Nanobody substitutions against a DUF507 domain-containing protein

The target was a DUF507 domain-containing protein from Candidatus Moranbacteria.

Target sequence: MNNQTQLQQTLIDELGLSTLPPEKQEELLVKMTEVVLKRIFVETMEKLSEADQEEYSKMIDANAAPEEVEKFLTEKIANYDEMVKKVVEDFKNSLKQSE

Starting nanobody (numbered sequentially along the chain): QVQLQESGGGLVQPGGSLTLSCAASGYTSGILAAGWFRQAPGKENEGVAAIYILLGYETYADSVKGRFTISRDNAKDTVYLRMNSLKPEDTAIYYCASSRRVPSSMSGYEYWGQGTQVTVSS

Co-folded model of the target and the binder:
């Protein structure tokens, strides 16, 4: 069992999600994931220069392939994968600090 | 572009076990959800199990809870469905699916495998 799975099950039990019907659990997970994705986007834009933000916008408008977008972000943001993991970790921790 | 290939299907007796694998290839970074679906003869597709990768949460259809386990090997880009205590009603074509968006239903999955047959019969 990996540590991430254990942590996430503890969070779910602590928030009472396991007592919900399965379809409601999925709805809440979708909404939580949407929040995390928005936080990743905000953090990404904060780390890009204004010029790189403009280039990113051009790539999106041109429907650039996902691999091109990821390559761009990993080139412009040092340790991009670690930044994403930290945003996810911070989100999970903020939920656990609720009493 | 992501390509999915299922394997591990076959014929098994009631009460037996099988493990299905779904190997992903192509550009697999950024996949947020993966799942298993099945279609029995004369029935519509139904969800079996899903894993929500970013938050690390798993869901199961009521009919398979306690018998089936979904898991993922990040290093191999492979998703598994371990099926125990198999019943004749589990007989179906099993499909894996994945998505870069978090789907709340079957229609939200972007990438699909070709399916693998599981037959539970004595």
């Amino acid at each position: 069992m990996n540590n991430q799975t254990q942590l996430q099950q503890t969070l779910i039990d602590e928030l009472g999600l396991s007592t919900l019907p399965p379809e409601k659990q999925e709805e809440l997970l979708v909404k939580m994931t949407e929040v995390v994705l928005k936080r990743i986007f905000v953090e990404t834009m904060e780390k890009l220069s204004e010029a790189d933000q403009e280039e990113y916008s051009k790539m999106i408008d041109a429907n650039a392939a996902p691999e091109e977008v990821e390559k761009f972000l990993t080139e412009k943001i040092a340790n991009y994968d670690e930044m994403v993991k930290k945003v996810v970790e911070d989100f999970k921790n903020s939920l656990k600090q609720s009493e | 572009q992501v390509q999915l290939q299922e394997s591990g299907g076959g014929l098994v007796q009631p009460g037996g076990s099988l493990t299905l694998s779904c190997a992903a290839s192509g550009y697999t970074s950024g996949i947020l959800a993966a799942g298993w679906f099945r279609q029995a003869p004369g029935k519509e597709n139904e969800g079996v199990a899903a894993i929500y990768i970013l938050l690390g949460y798993e869901t199961y259809a009521d009919s398979v809870k306690g018998r089936f386990t979904i898991s993922r090997d990040n290093a191999k880009d492979t998703v598994y469905l371990r099926m125990n205590s198999l019943k004749p009603e589990d007989t179906a074509i099993y499909y894996c699916a994945s998505s870069r968006r978090v789907p709340s239903s079957m229609s939200g999955y972007e990438y699909w495998g070709q399916g693998t047959q599981v037959t539970v019969s004595s």

All structures and outcomes here came from computational prediction, and no binding was measured.

For binding to the target, the first mutant, Y52→F with V102→P, was predicted to be neutral. In CDR2, Y52 had only grazed target E26 and L29, whereas F52 packed against L29 and V30. In CDR3, P102 kept the valine's contacts with target V30 and T33 and added E34 and L37, while framework D62 reached target P22. The extra contacts brought no clear gain, so the starting design remained the parent sequence.

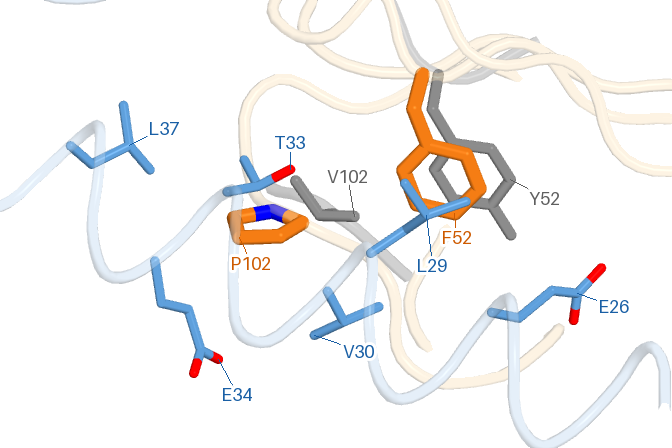
Y52→F and V102→P near target L29, V30, T33 and L37, with old side chains gray, new ones orange and target residues blue. The close-ups each come from a single predicted structure, whose polar contacts are dashed; the discussion ignores those that don't recur across predictions.

Our calculations indicated that Y57→F with R100→L favored complex formation. CDR2 residue 57 moved from target I12 and L29 to Q8, L29 and V30. In CDR3, R100 had lacked a steady partner, but L100 lay against target P66, a nonpolar ring that plausibly suits leucine. The pose also shifted, and binder L54 traded target V36 and V88 for T33. Neither substitution could be credited alone, and both entered the parent sequence.

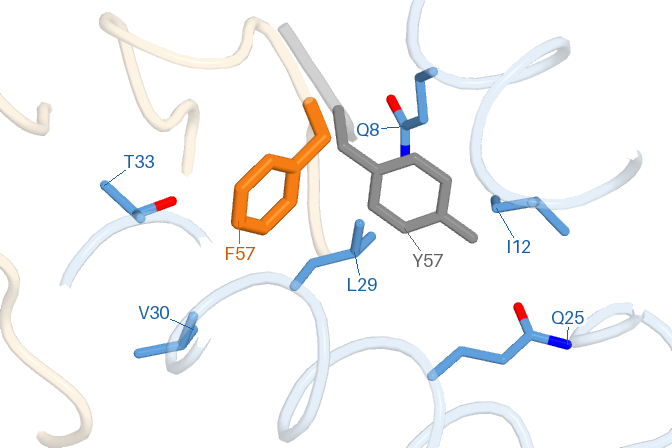
Y57→F beside target Q8, I12, L29 and V30.

I'd call the CDR2 mutant I51→L, L54→D and G56→R a heavy loser for predicted binding. It could not be placed on the target with confidence. I51 and G56 had made no steady contacts, but L54 had packed against target T33 and L37. The cost of burying a charged aspartate there was one likely cause.

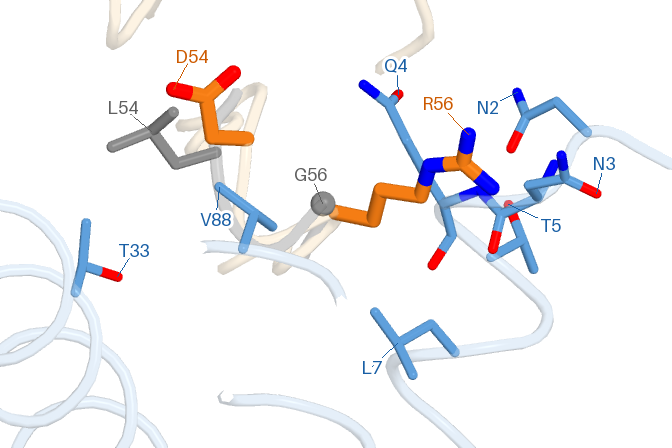
L54→D and G56→R laid onto the parent's pose, near target Q4, L7, T33 and V88.

For binding to the target, L32→Y, F57→Y and M106→A together were predicted to be detrimental. Y32 in CDR1 added target T33 to the existing L37 contact. Y57 added target L11 and hydrogen bonds to T33 and the L29 backbone, while CDR3 residue 106 still had no steady partner. However, the pose shifted, and binder Y27 and S29 both lost their hydrogen bonds to target E70, with Y27 also leaving P66. Those CDR1 losses may have outweighed the gains.

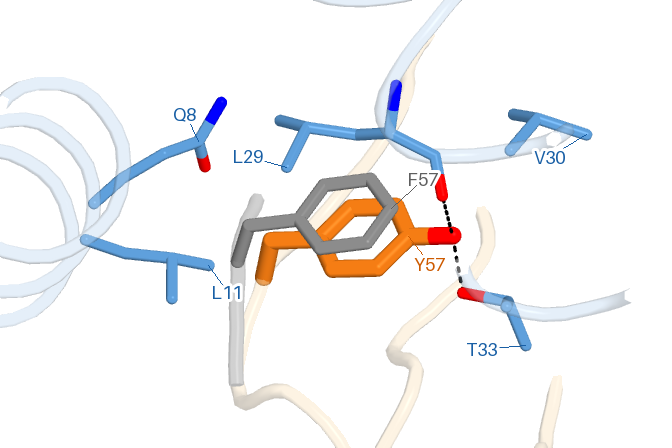
F57→Y among target Q8, L11, L29, V30 and T33.

Our calculations indicated that Y27→N, S29→N and I53→N strongly disfavored complex formation. No reliable pose emerged. In the parent, Y27 had rested on target P66, E67 and E70, and both it and S29 had hydrogen-bonded to E70. Asparagine can donate hydrogen bonds but lacks tyrosine's reach and broad face, so this patch probably suffered. I53 in CDR2 had no steady target contact.

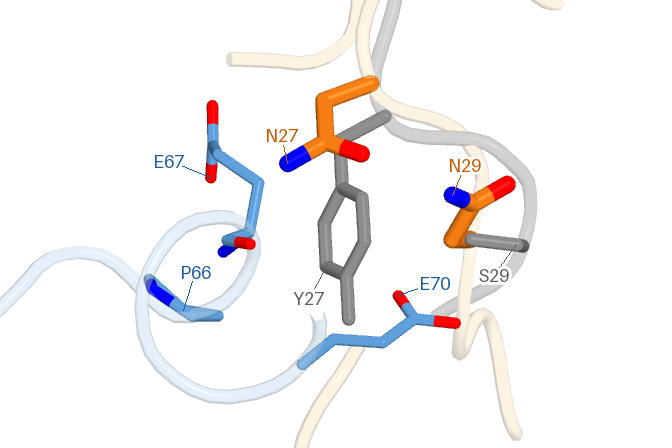
Y27→N and S29→N laid onto the parent's pose, facing target P66, E67 and E70.

I'd rate Y27→N, L54→W and V102→G a substantial loss for modelled binding. The placement was again uncertain, and all three loops had been altered at a contact. Besides losing the Y27 ring, the mutant changed both binder residues that had packed on target T33 and L37. Tryptophan may have been too bulky there, and glycine left no side chain to pack.

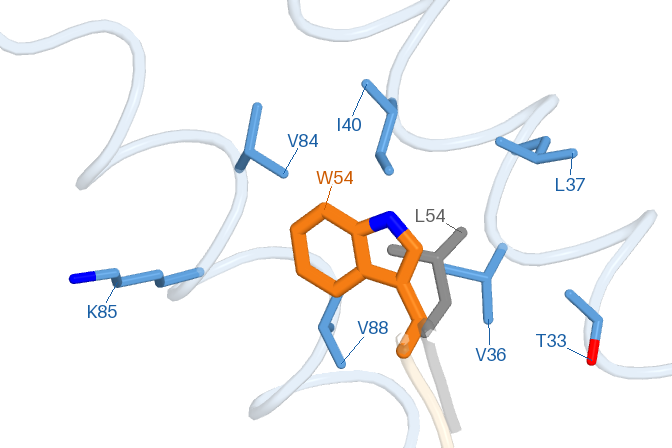
L54→W laid onto the parent's pose, among target T33, V36, L37, I40 and V88.

For binding to the target, F57→Q alone was predicted to be highly detrimental. F57 had packed against target Q8, L29 and V30, and the glutamine mutant had no dependable pose. This parent apparently relied on the ring's packing, which a flexible polar side chain did not replace in this setting.

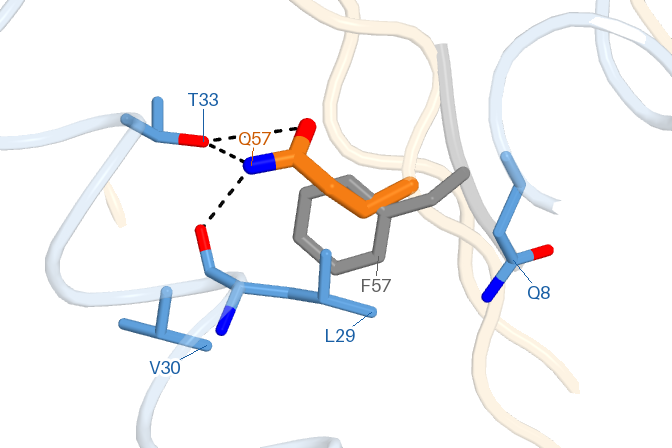
F57→Q near target Q8, L29, V30 and T33.

Our calculations indicated that Y27→K, I53→K and L54→I greatly disfavored the complex. The binder's position was unresolved. Lysine might seem a match for target E67 and E70, but it removed the ring that had covered P66. Isoleucine branches closer to the backbone than leucine and may have fitted target T33 and L37 differently. The effects of these substitutions and the added charge at binder position 53 could not be separated.

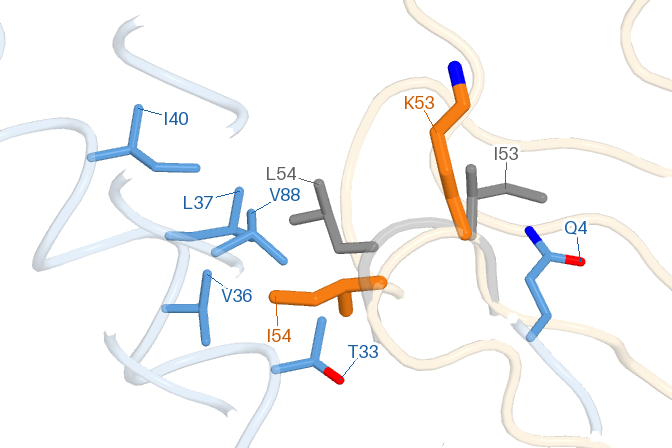
L54→I and I53→K laid onto the parent's pose, near target Q4, T33, V36 and L37.

I'd call L32→I, E58→I and L100→W a major setback for predicted binding. I32 still touched target L37, and W100 still touched P66. I58 in CDR2 kept a backbone hydrogen bond to target Q8 and added packing on Q4. The pose shifted, however, pulling binder Y27 off target P66 and both L54 and V102 off target T33. New contacts from binder P103 to target F41 and binder Y111 to target P66 apparently did not compensate.

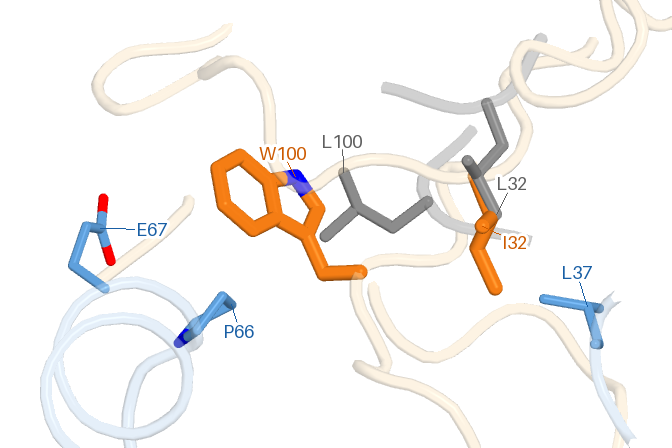
L100→W and L32→I beside target L37, P66 and E67.

For binding to the target, L54→W, G56→I and F57→N were computed to be severely detrimental. The mutant gave no trustworthy pose. It had replaced both the leucine on target T33 and L37 and the ring on target Q8, L29 and V30. Exchanging flexible G56 for a branched residue may also have strained CDR2.

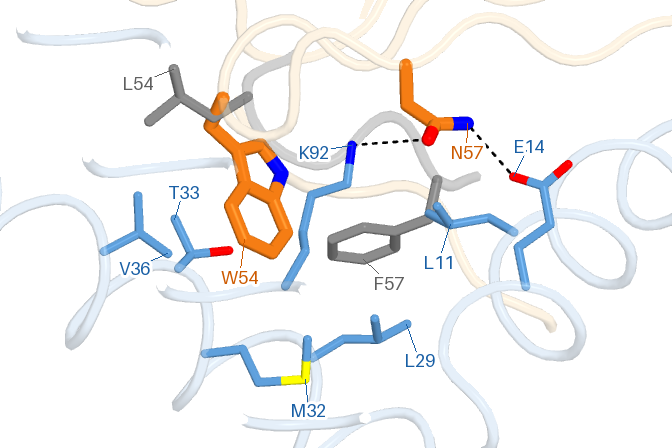
L54→W and F57→N with target L11, L29, M32, T33 and V36.

Our calculations indicated that Y52→F, V102→P and P103→A favored complex formation. Residue 52 moved from target V30 to E26 and L29, and P102 added V30 to the valine's T33 and L37. A103 only brushed target V30, where P103 had made no steady contact. In the shifted pose, binder T59 hydrogen-bonded to target E26, the L55 backbone bonded to target K92, and F57 exchanged target V30 for I12, although L54 and L55 left target T33. The first two substitutions had been neutral in the starting design, so the gain presumably depended on A103, the changed parent or both. All three were carried forward.

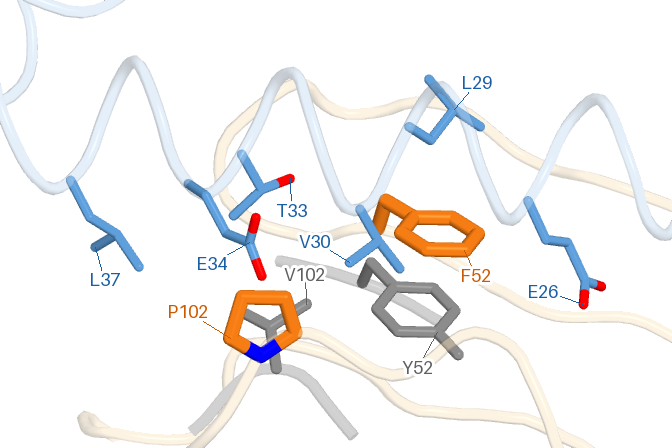
V102→P and Y52→F against target E26, L29, V30, T33 and L37.

I'd count Y27→N, A50→Y and E58→I a large loss for predicted binding. No convincing pose was found. The substitutions removed the Y27 contacts with target P66, E67 and E70 and a hydrogen bond from E58 to target T5. They also put a large ring in CDR2 where A50 had just grazed target E26. Every mutant containing N27 had fared badly, though it was never tested alone.

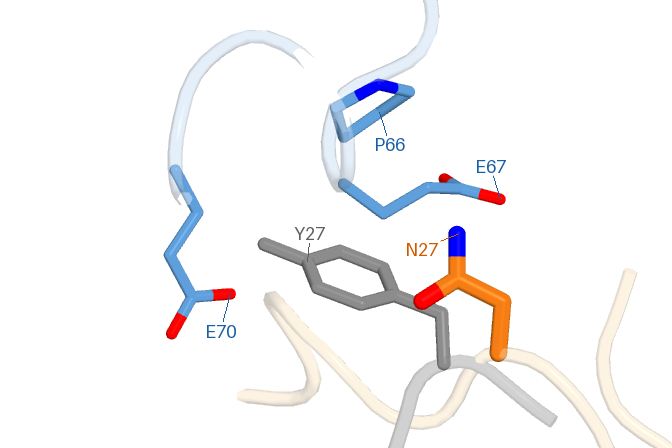
Y27→N laid onto the parent's pose, opposite target P66, E67 and E70.

For binding to the target, L32→M, G56→P and L100→N were predicted to be very detrimental. The model could not settle on a pose. L32 had packed on target L37, L100 had lightly touched P66, and the G56 backbone had hydrogen-bonded to Q8. Proline restricts the backbone and has no amide hydrogen, so it may have disrupted that part of CDR2.

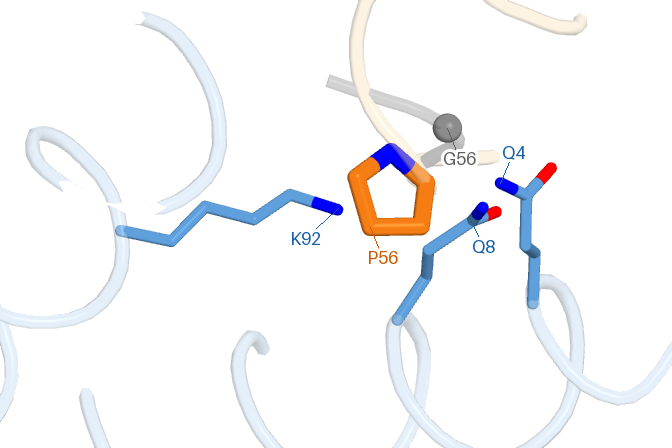
G56→P laid onto the parent's pose, near target Q4, Q8 and K92.

Our calculations indicated that S107→D was neutral toward complex formation. Neither side chain at this CDR3 position made a steady target contact, which probably explained why the charge was tolerated. The parent sequence kept serine.

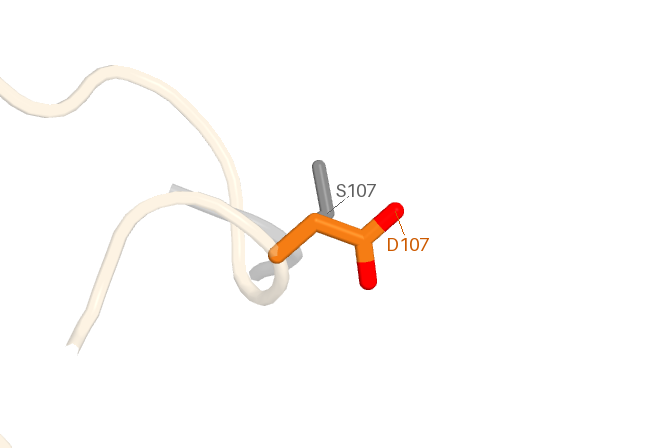
S107→D, with no target residue close enough to be drawn.

I'd call Y27→W, F57→I and S104→T a decided loser, with much weaker predicted binding. W27 packed on target A65 and P66 but lost E67 and the E70 hydrogen bond. I57 retained target L11 and L29 but gave up Q8 and I12. In CDR3, residue 104 moved from target E26 to V30, and binder F52 and T59 also left E26. Nonpolar packing apparently could not make up for releasing these glutamates.

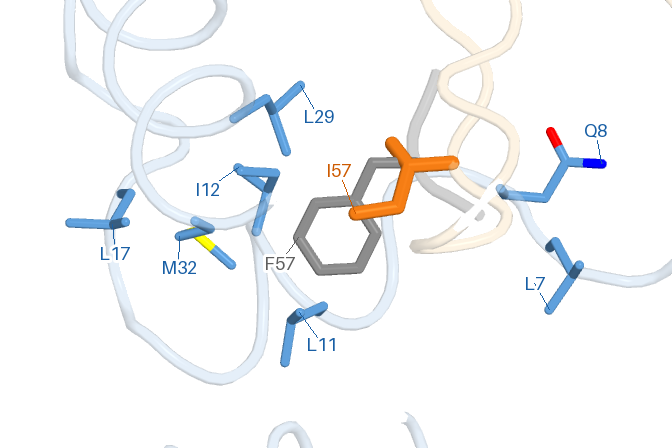
F57→I among target Q8, L11, I12, L29 and M32.

For binding to the target, F52→Y, F57→L and P102→V were predicted to be strongly detrimental. The pose shifted, and Y52 barely reached target L29 and T33, where F52 had packed on E26 and L29. L57 and V102 held no steady contacts, and binder T59 lost its hydrogen bond to target E26. Since Y52 and V102 had served in earlier parents, the cause may have been L57 or the combination with A103.

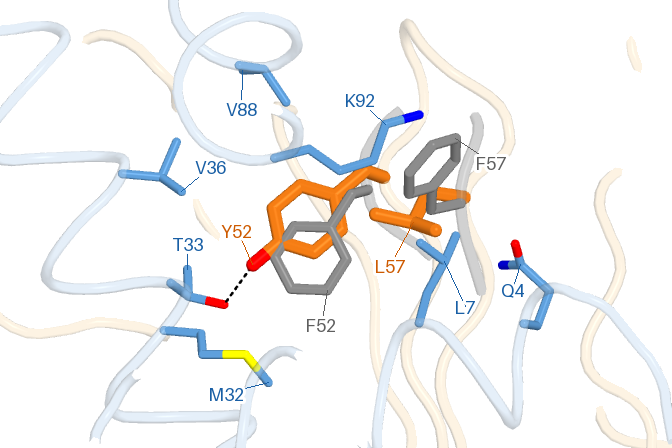
F57→L and F52→Y, with the old binder laid onto the new pose, near target L7, M32, T33 and V36.

Our calculations indicated that L32→N, A33→V and E58→I favored the complex. N32 only skimmed target T33 and L37, where leucine had packed on L37, and binder residue 33 in CDR1 still had no steady partner. I58 exchanged the hydrogen bond to target T5 for light contact with T5, Q9 and I12. These contacts did not explain the gain. It may have been indirect, since binder L54 now reached target I40 and L100 settled against target P66. All three substitutions joined the parent sequence.

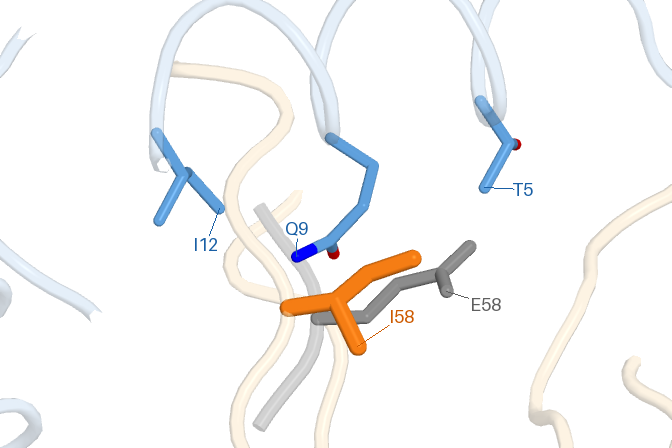
E58→I beside target T5, Q9 and I12.

I'd call F57→Q, made in this updated parent, a winner for predicted binding. F57 had packed on target L11, I12, L29 and M32. Q57 kept the first three, gave up M32, and both packed on target Q8 and hydrogen-bonded to its backbone. The same single substitution had been highly unfavorable earlier, when F57 lay toward target V30. The intervening changes had presumably positioned the loop so that glutamine's methylenes could pack while its amide found a partner. Q57 was carried forward.

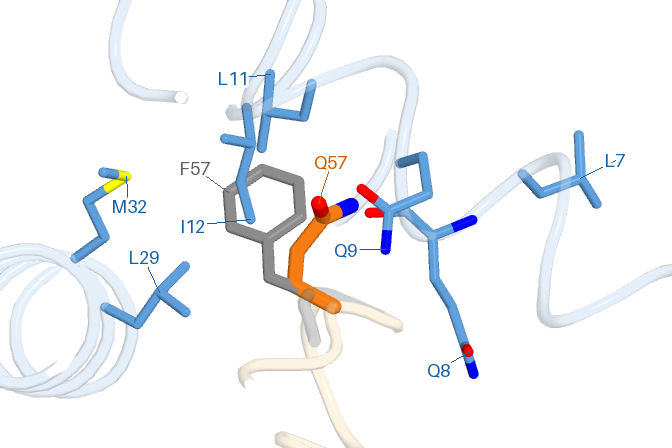
F57→Q among target Q8, L11, I12, L29 and M32.

For binding to the target, G56→Q was predicted to be neutral. Glycine had lightly touched target L7 and Q8, and glutamine added only a glancing contact with K92. The parent sequence kept G56.

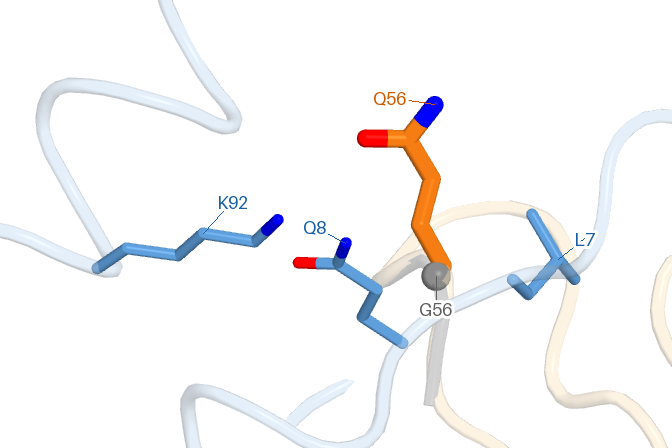
G56→Q near target L7, Q8 and K92.

The best design was therefore the parent of that last mutant. It carried L32→N, A33→V, Y52→F, Y57→Q, E58→I, R100→L, V102→P and P103→A, had a confidently modelled interface, and was predicted to bind far better than the start.

Final sequence: QVQLQESGGGLVQPGGSLTLSCAASGYTSGINVAGWFRQAPGKENEGVAAIFILLGQITYADSVKGRFTISRDNAKDTVYLRMNSLKPEDTAIYYCASSLRPASSMSGYEYWGQGTQVTVSS

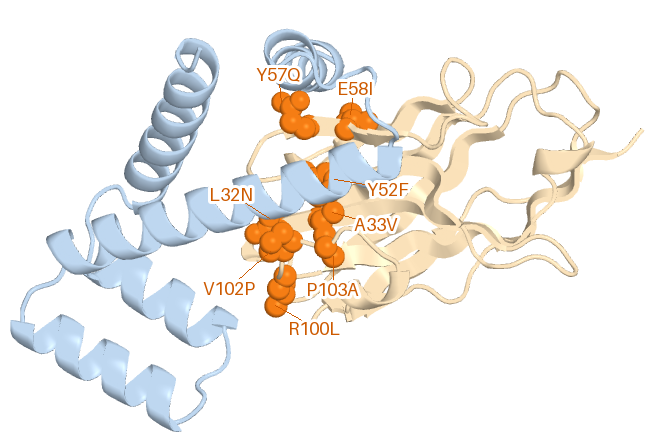
The final complex, with the target pale blue, the binder pale orange and side chains that differ from the start as orange spheres.

Overall, the predictions favored nonpolar packing on the target's helices, bordered by hydrogen bonds. At the center, binder L54 covered target T33, V36, L37, I40 and V88, and L55 covered M32 and F91 while its backbone bonded to K92. Binder F52 packed on target E26, L29 and V30, and the compact P102 on V30, T33 and L37. At one edge, the models favored a ring and hydroxyl groups, with binder Y27 and L100 on target P66, and Y27 and S29 bonded to target E70. Elsewhere, the small polar binder residues T59 and S104 met target E26, and framework D62 rested on target P22. Binder position 57 needed to pack against target L29 and its neighbors, with glutamine preferred over phenylalanine only in the later parent, where it could bond to the Q8 backbone.

The predictions argued against replacing binder Y27 or L54, putting proline at 56, or putting leucine, isoleucine or asparagine at 57, although all of these were tested only alongside other substitutions. They also disfavored mutants that gained contacts while loosening the hold on target E70, E26 or T33 without enough in return, and they suggested that a substitution was worth retesting once the pose had changed.